# Fitting a minibinder to the loops of a DUF488 protein

How does a small helical protein grip a surface made mostly of loops? This site, on a DUF488 domain-containing protein from bdelloid rotifers (Bdelloidea), mixes leucines and isoleucines with histidine, glutamate and backbone polar groups. A binder has to cover the greasy parts without burying the polar ones unpaired.

Target sequence, possibly one domain of the protein: MLPTIYTIGHSSHDLSTFFSYLKRYNIDQIIDIRRSPRSTNYPHFNIDQLKEECLLPRSSFKYIFYGDILGGRRHRRHKSIGNLNNGLLDSDLHGYADHMQRIEFHQIVNELVLSSSSSSLVLMCSENNPEQCHRSLLADYLCLIHHINVVHILFNGEICVHHINLLAKVNDDNNSCIYPGISLI

Starting binder, 65 residues: MSDEEVLVKLVTLSDSEFERFARKNASNLTAQIAKTFEKLIDSSPDPDRYQQRLELLKAYVEQNQ

Here is the predicted structure of the unmutated complex.
């Protein structure tokens, strides 16, 4: 049976709804993958508030911030090494896919994969729709490289299984996920 | 918008976004785009997930000749 990792966007949920969904799927750990762990509109999802909530005696959740390495909003770093990710038209997603090639990214993902064998993890970002969020690229990586079963918790609390982006391919040189351009046939 | 960019949109959009995009860009949907999309989904782990998209694409291509 493949290991499972969940994802969720905090969106406009209140905390009670958010935690009720996590409890429904027996989540142990909240892995925050936001580059900036703050929301002006929903401050109960700011890092300090979430840490406080998870430290309460009745809480069953552990909060971990990995946004420094796994967070979105990335510029291209290695333009001189070629454009491995020209299939991604959105600049931030392209930059994130370039960032996914870094050793530091691989190391943190390996830690997540190891943790997923003993704990139930949810990767948290702000966006409701995973396809509008860097978490979809991270999910591709987890599925394609590590054979993780990735499951998205939707706004209504239902789940759907992650479908790997049709553009995604394995880069055999570094065993990473890339998104090359498409040639018409 | 290039044919390659159209293909990327057809792959990455949600189902509701796909339908709006295809309708808005119907005149840009070509037989070559549909053939390439079909090959992509045939080699994917779950081709059935995209069959409705493929059927929509083929219908728009037929309208364009």
């Amino acid at each position: 049976m493949l290991p499972t990792i969940y994802t969720i966007g905090h969106s406009s949920h209140d905390l009670s709804t958010f935690f009720s969904y996590l409890k429904r799927y027996n989540i142990d750990q909240i892995i925050d993958i936001r580059r900036s762990p703050r929301s002006t509109n929903y401050p109960h999802f700011n890092i300090d508030q979430l840490k406080e909530e998870c430290l309460l005696p009745r809480s069953s959740f552990k909060y971990i911030f990995y946004g420094d390495i796994l967070g979105g909003r990335r510029h291209r770093r290695h333009k001189s090494i070629g454009n491995l990710n020209n299939g991604l038209l959105d600049s931030d997603l392209h930059g994130y896919a370039d960032h996914m090639q870094r050793i530091e990214f691989h190391q943190i993902v390996n830690e997540l994969v190891l943790s997923s064998s003993s704990s139930s993890l949810v990767l948290m970002c702000s966006e409701n729709n995973p396809e509008q969020c860097h978490r979809s690229l991270l999910a591709d990586y987890l599925c394609l490289i590590h054979h993780i079963n990735v499951v998205h918790i939707l706004f209504n609390g239902e789940i759907c299984v992650h479908h790997i982006n049709l553009l995604a391919k394995v880069n055999d040189d570094n065993n990473s996920c890339i998104y090359p351009g498409i040639s018409l046939i | 918008m290039s044919d390659e960019e159209v293909l990327v949109k057809l792959v990455t959009l949600s189902d509701s976004e796909f339908e709006r995009f295809a309708r808005k860009n119907a005149s840009n949907l070509t037989a070559q785009i549909a053939k390439t999309f079909e090959k992509l989904i045939d080699s994917s782990p779950d081709p059935d997930r995209y069959q409705q998209r493929l059927e929509l694409l083929k219908a728009y291509v037929e309208q364009n000749q």

All structures and outcomes here are model predictions, not experimental results. A script chose the mutations, and each step was built on and compared with the template, meaning the best design so far. Residues numbered up to 65 belong to the binder, and higher numbers belong to the target.

At the start, binder helix 1 lay across target G87, L89, L166, L167, I182 and L184. Helix 3 met the target's C-terminal tail, from I182 to I185, while helix 4 reached E131, H163 and L166.

## Step 1: E17->K/I41->V

E17->K/I41->V was predicted to be neutral. The loop residue E17 had hydrogen-bonded to target Q132, which lysine only grazed. In helix 3, valine brushed target L166 as lightly as isoleucine had. The hydrogen bond appeared dispensable, and the template stayed.

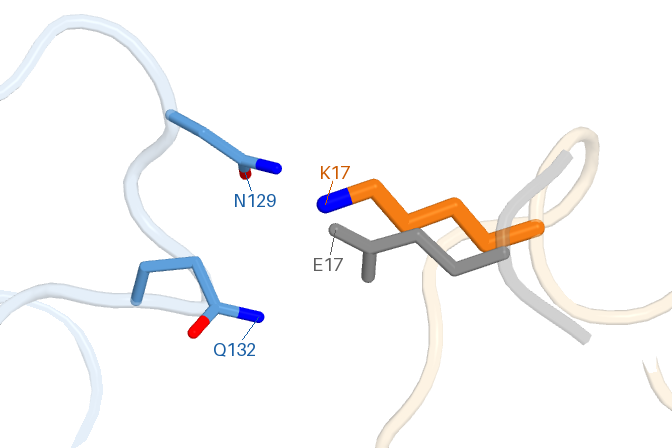
E17->K near target N129 and Q132, with the old side chain in gray, the new one in orange and target residues in blue. These views use one predicted model apiece and draw its polar contacts as dashes; only those that persist from model to model count as bonds in the text.

## Step 2: D3->R/E5->D/D46->P

D3->R/E5->D/D46->P was predicted to impair binding severely. In helix 1, D3 had rested against target L184 and E5 against L89, while the loop residue D46 skimmed H163. The variant could not be placed reliably on the target, so the charge reversal, the shortened acid and the stiffened loop all remained suspects.

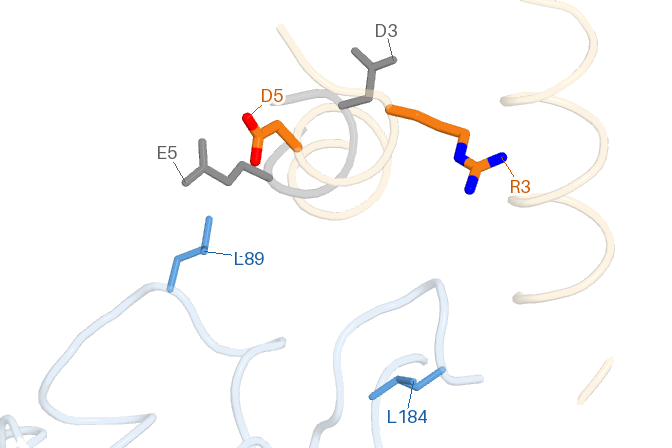
D3->R and E5->D with target L89 and L184.

## Step 3: E4->L/L13->W/L40->I

E4->L/L13->W/L40->I underperformed badly in silico. E4 in helix 1 had leaned on target L184, L40 in helix 3 on I182, and the loop residue L13 had just reached E131. No dependable binding arrangement emerged for the variant. Added hydrophobic bulk was no guarantee of a fit, though the responsible mutation could not be identified.

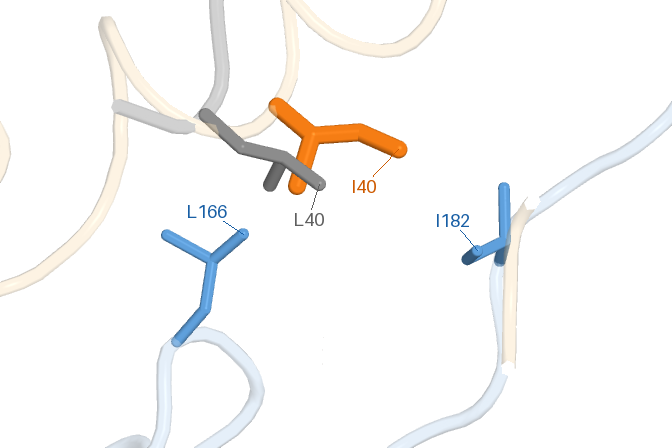
L40->I with target L166 and I182.

## Step 4: L7->K/I41->Y

The model predicted L7->K/I41->Y to be highly deleterious. L7 had sat against target I182, and I41 at the edge of L166. With the variant's placement uncertain, any explanation is inference: lysine may have brought a charge into a greasy patch, or tyrosine may have been too large for its spot.

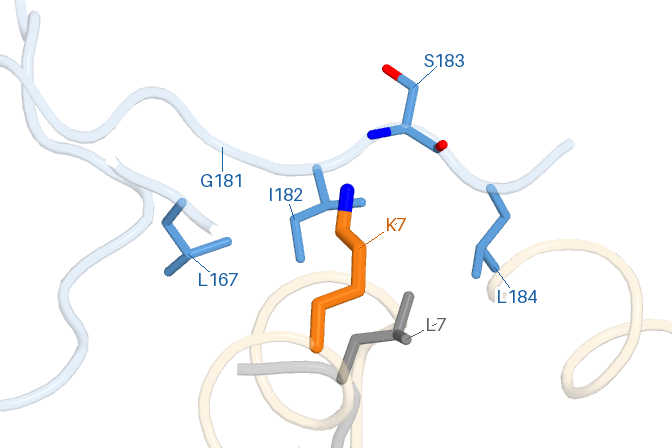
L7->K, laid onto the earlier design's pose, with target L167 and G181 through L184.

## Step 5: L7->A/S14->P/R49->Y

L7->A/S14->P/R49->Y was predicted to improve binding and became the template. Alanine still reached target I182. In the loop after helix 1, proline replaced the backbone hydrogen bond from S14 to target E131 with close packing. In helix 4, tyrosine gave up the salt bridge from R49 to E131 but stayed against H163, a plausible partner for an aromatic ring.

Nearby, binder P45 settled against target I164, and D46 gained both packing and a hydrogen bond with H163. A better fit along this stretch may have outweighed the lost polar contacts, but no single mutation could claim the gain.

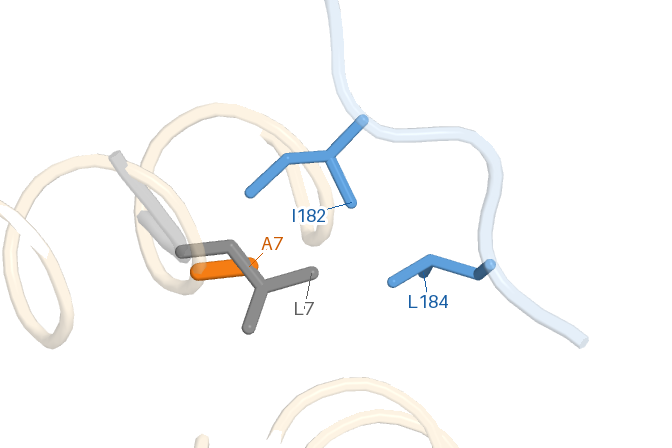
L7->A with target I182 and L184.

## Step 6: E5->D/D46->N

E5->D/D46->N was predicted to be damaging. E5 had no consistent partner in this template, and aspartate merely brushed target L89. Asparagine at 46 lost the hydrogen bond and close packing with target H163, only skimming H162 through I164. Helix 3 also lost contacts from K35, T36 and K39 to target I185. A carboxylate may suit the histidine better than an amide does, although the pair did not isolate that effect.

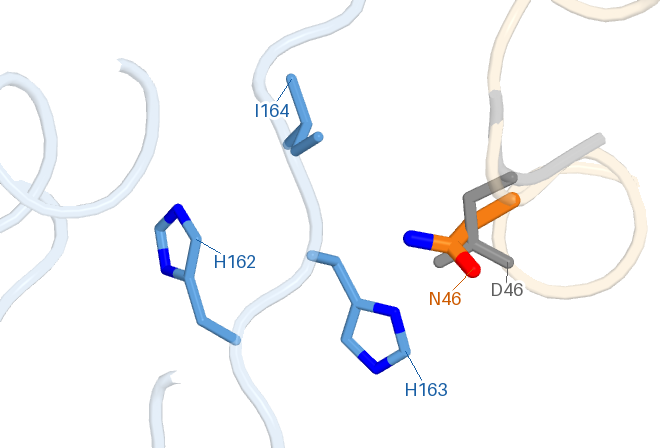
D46->N with target H162, H163 and I164.

## Step 7: D3->P/V8->S

D3->P/V8->S outperformed the template in silico and replaced it. Proline made lighter contact with target L184 than aspartate had. Serine at 8 kept valine's contact with L89 but dropped the one with I182. These reduced contacts did not explain the gain. Proline is often comfortable at the start of a helix, and a smaller residue at 8 may have eased the fit.

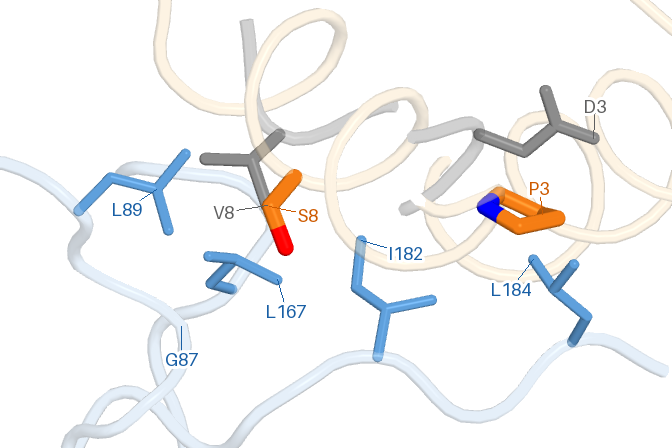
V8->S and D3->P with target G87, L89, L167, I182 and L184.

## Step 8: Q63->A

Q63->A made no appreciable difference to predicted binding. This position, near the end of helix 4, lay away from the target with either side chain. The template was retained.

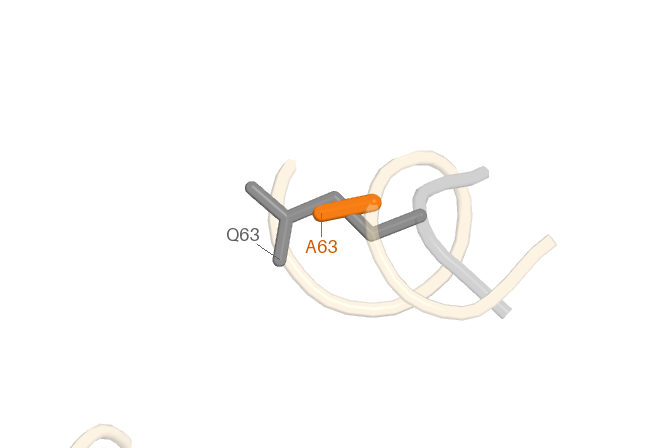
Q63->A, with no target residue close enough to be drawn.

## Step 9: T12->D

On its own, T12->D was predicted to be severely damaging. T12, at the end of helix 1, had nestled against target L167, and the variant had no trustworthy bound structure. A likely reason is that a carboxylate is costly to strip of water beside a leucine, whereas a neutral hydroxyl is easier to accommodate.

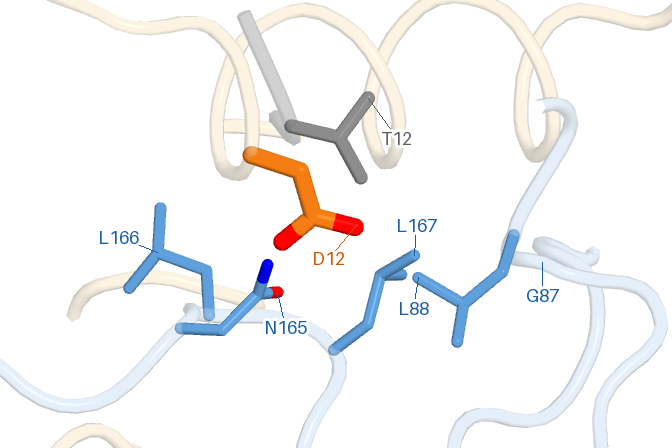
T12->D, laid onto the earlier design's pose, with target G87, L88, N165, L166 and L167.

## Step 10: I33->L/K35->Q/Y49->N

Predicted binding fell sharply with I33->L/K35->Q/Y49->N. In helix 3, I33 had contacted target L184 and K35 had contacted I185, while Y49 lay against H163. The model could not settle on a complex. Losing the aromatic ring was one possible cause, but changes along the target's tail could also have contributed.

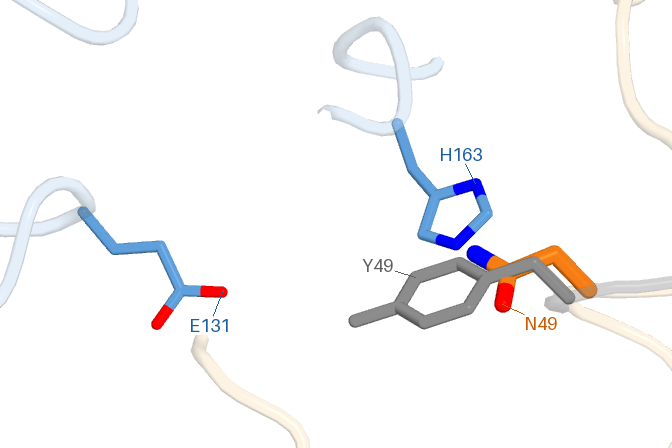
Y49->N with target E131 and H163.

## Step 11: D15->Y/Y49->N

D15->Y/Y49->N was predicted to be strongly deleterious. The loop residue D15 had grazed target E131, and tyrosine found no lasting partner. Asparagine at 49 still touched H163, but binder D46 lost its packing against that histidine and I41 lost its hold on L166. Two poor variants now shared Y49->N, suggesting, without isolating it, that the larger ring supported this side of the interface.

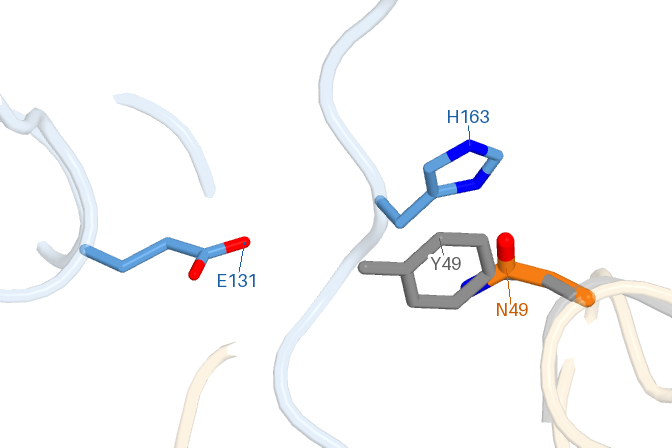
Y49->N beside target E131 and H163.

## Step 12: V11->A

V11->A was predicted to be beneficial and was carried forward. Valine, in helix 1, had touched target L166, L167 and I182, and alanine kept only the leucines. Elsewhere, binder E5 regained L89, L40 met L166, and Y50 formed a hydrogen bond to the L166 backbone, while Q32 lost its packing against I185.

This gain belonged to a single mutation. Removing two methyl groups probably let the surrounding residues seat better, and alanine also favors a helix more than valine does.

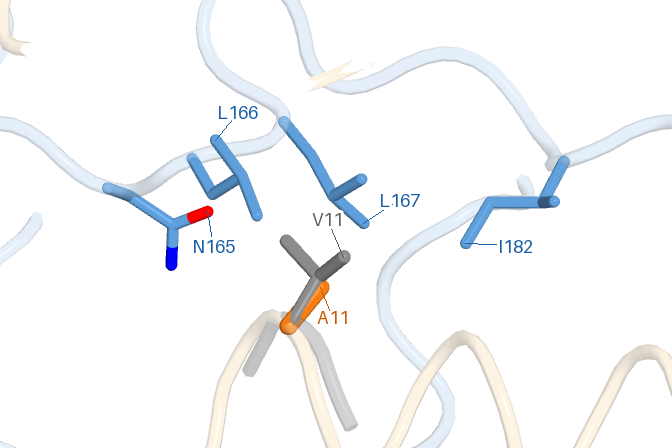
V11->A with target N165, L166, L167 and I182.

## Step 13: A11->Q/P45->V/Y49->Q

A11->Q/P45->V/Y49->Q fell far below the template in silico. A11 had fitted against target L166 and L167, the loop residue P45 against I164, and Y49 against H163. No credible placement was found for the variant. A long polar side chain at 11 may have crowded the leucines, but the loop proline and the aromatic ring disappeared at the same time.

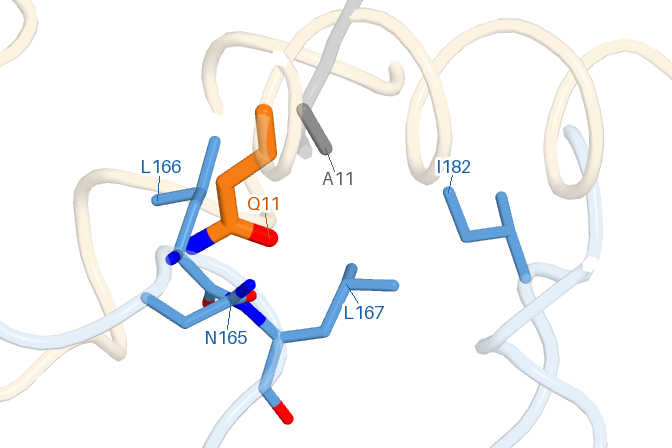
A11->Q, laid onto the earlier design's pose, with target N165, L166, L167 and I182.

## Step 14: K9->Y/T12->S

K9->Y/T12->S was predicted to impair binding greatly. Tyrosine kept lysine's contact with target L89, while serine at 12 shifted from L167 to L89. Contacts changed along helix 1: E5 and S8 left L89, and S8 took over I182 from A7. Binder D15 gained a backbone hydrogen bond to target E131, but the two negative charges also came close. The pattern suggested that the helix had slipped into a less favorable position.

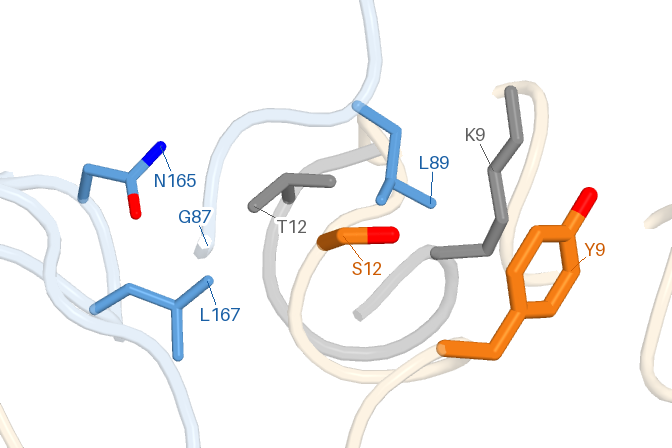
T12->S and K9->Y with target G87, L89, N165 and L167.

## Step 15: L13->V/I41->H/S44->G

L13->V/I41->H/S44->G underperformed in silico. Neither residue at 13 engaged the target. Histidine at 41 only brushed target L166, where isoleucine had packed, and glycine at 44 lost serine's light touch on it. The hydrogen bonds from D46 to H163 and from Y50 to the L166 backbone also vanished. A more polar residue at 41 and a more flexible loop may have loosened this region.

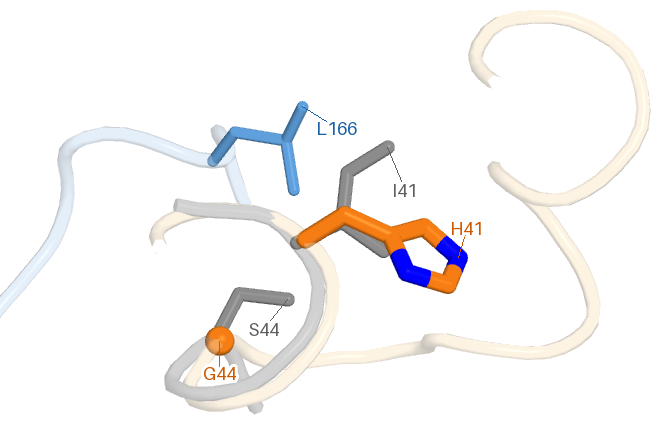
I41->H and S44->G with target L166.

## Step 16: T12->S/L13->A/I41->V

T12->S/L13->A/I41->V was predicted to be advantageous and became the template. Serine kept the contact with target L167, valine kept L166, and position 13 remained out of contact. In helix 3, Q32 regained packing with I185 and I33 with L184. Meanwhile, S8 left L89, and A11 and L40 left L166.

These smaller side chains may have allowed a better overall fit, though their shares could not be separated. Serine's presence here made K9->Y the likelier culprit in step 14, but the accompanying mutations differed.

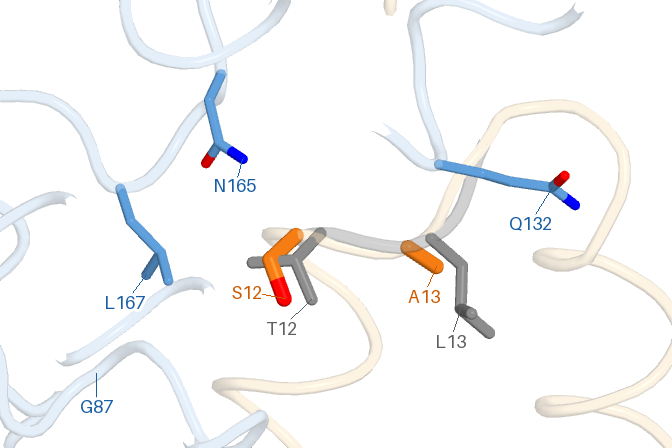
T12->S and L13->A with target G87, Q132, N165 and L167.

## Step 17: D15->M/T36->V

D15->M/T36->V was predicted to be tolerated, with no clear gain, and was not kept. Methionine lost the backbone hydrogen bond from D15 to target E131. Valine at 36 stayed against L184 but, lacking a hydroxyl, lost the hydrogen bond to the I185 backbone. Q32 also let go of I185. Either these bonds contributed little or something offset their loss.

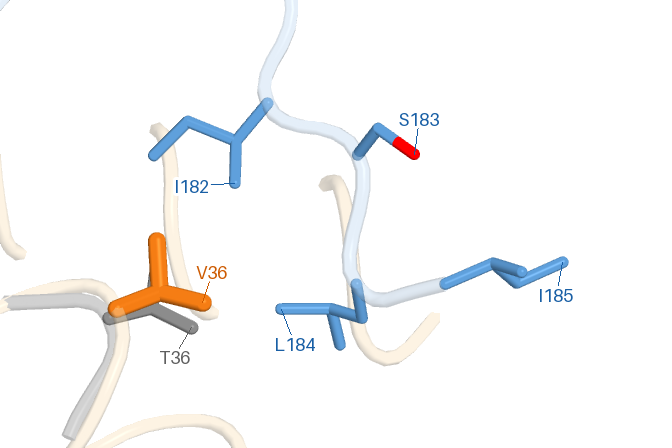
T36->V with target I182, S183, L184 and I185.

## Step 18: K35->E

K35->E was predicted to be neutral, leaving the template unchanged. Both side chains only skimmed target I185 from helix 3. Indifference to a charge reversal suggested a position largely exposed to water.

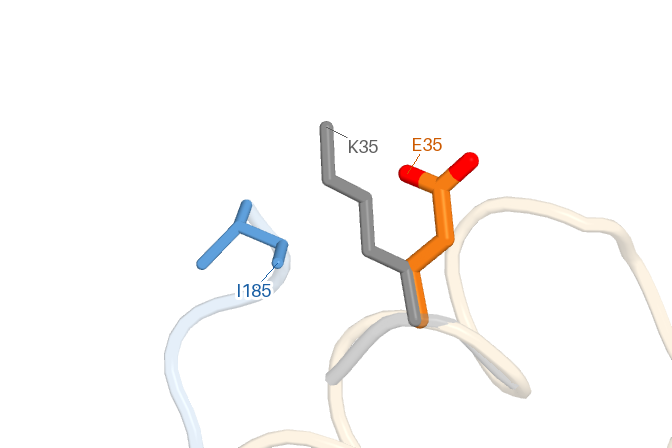
K35->E with target I185.

## The resulting design

The best design came from step 16 and carried D3->P/L7->A/V8->S/V11->A/T12->S/L13->A/S14->P/I41->V/R49->Y. It far outperformed the starting binder in silico, and its interface was predicted with confidence.

Final sequence: MSPEEVASKLASAPDSEFERFARKNASNLTAQIAKTFEKLVDSSPDPDYYQQRLELLKAYVEQNQ

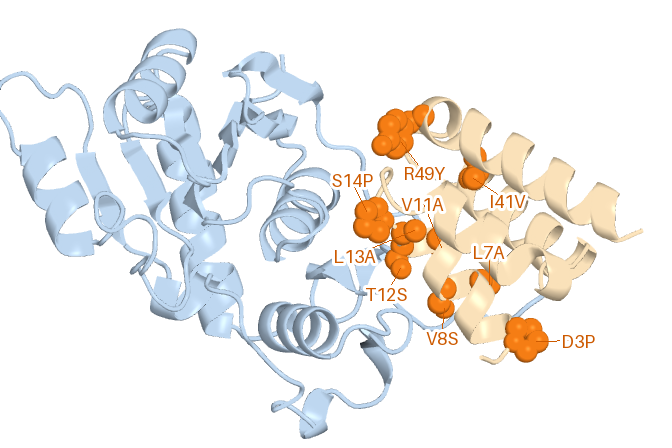
The final complex, with the target in pale blue, the binder in pale orange and side chains that differ from the start as orange spheres.

## What this target wants from a binder

The predictions favored small, uncharged side chains on the inner face of helix 1: A7 against target I182, S8 against G87, and A11 and S12 against L167. Single mutations gave the firmest evidence, favoring alanine over valine at 11 and strongly disfavoring aspartate at 12. Alongside them, E5 and K9 flanked target L89, E4 met L184, and P14 and the D15 backbone met E131.

Around target L166, the favored design placed hydrophobic F37, V41 and Y50, with Y50 also hydrogen-bonding to the I164 backbone. P45 covered I164, while acidic D46 and aromatic Y49 engaged H163. Along the target's tail, Q32, I33, T36 and K39 held L184 and I185, although the hydrogen bonds there appeared negotiable. Binder positions 35 and 63 tolerated the single changes tried.

Beyond aspartate at 12, the predictions argued against lysine at 7, tyrosine at 9, glutamine at 11, polar rings at 41, and replacing D46 or trading Y49 for an amide. Those warnings are less certain, because each came from mutations made together.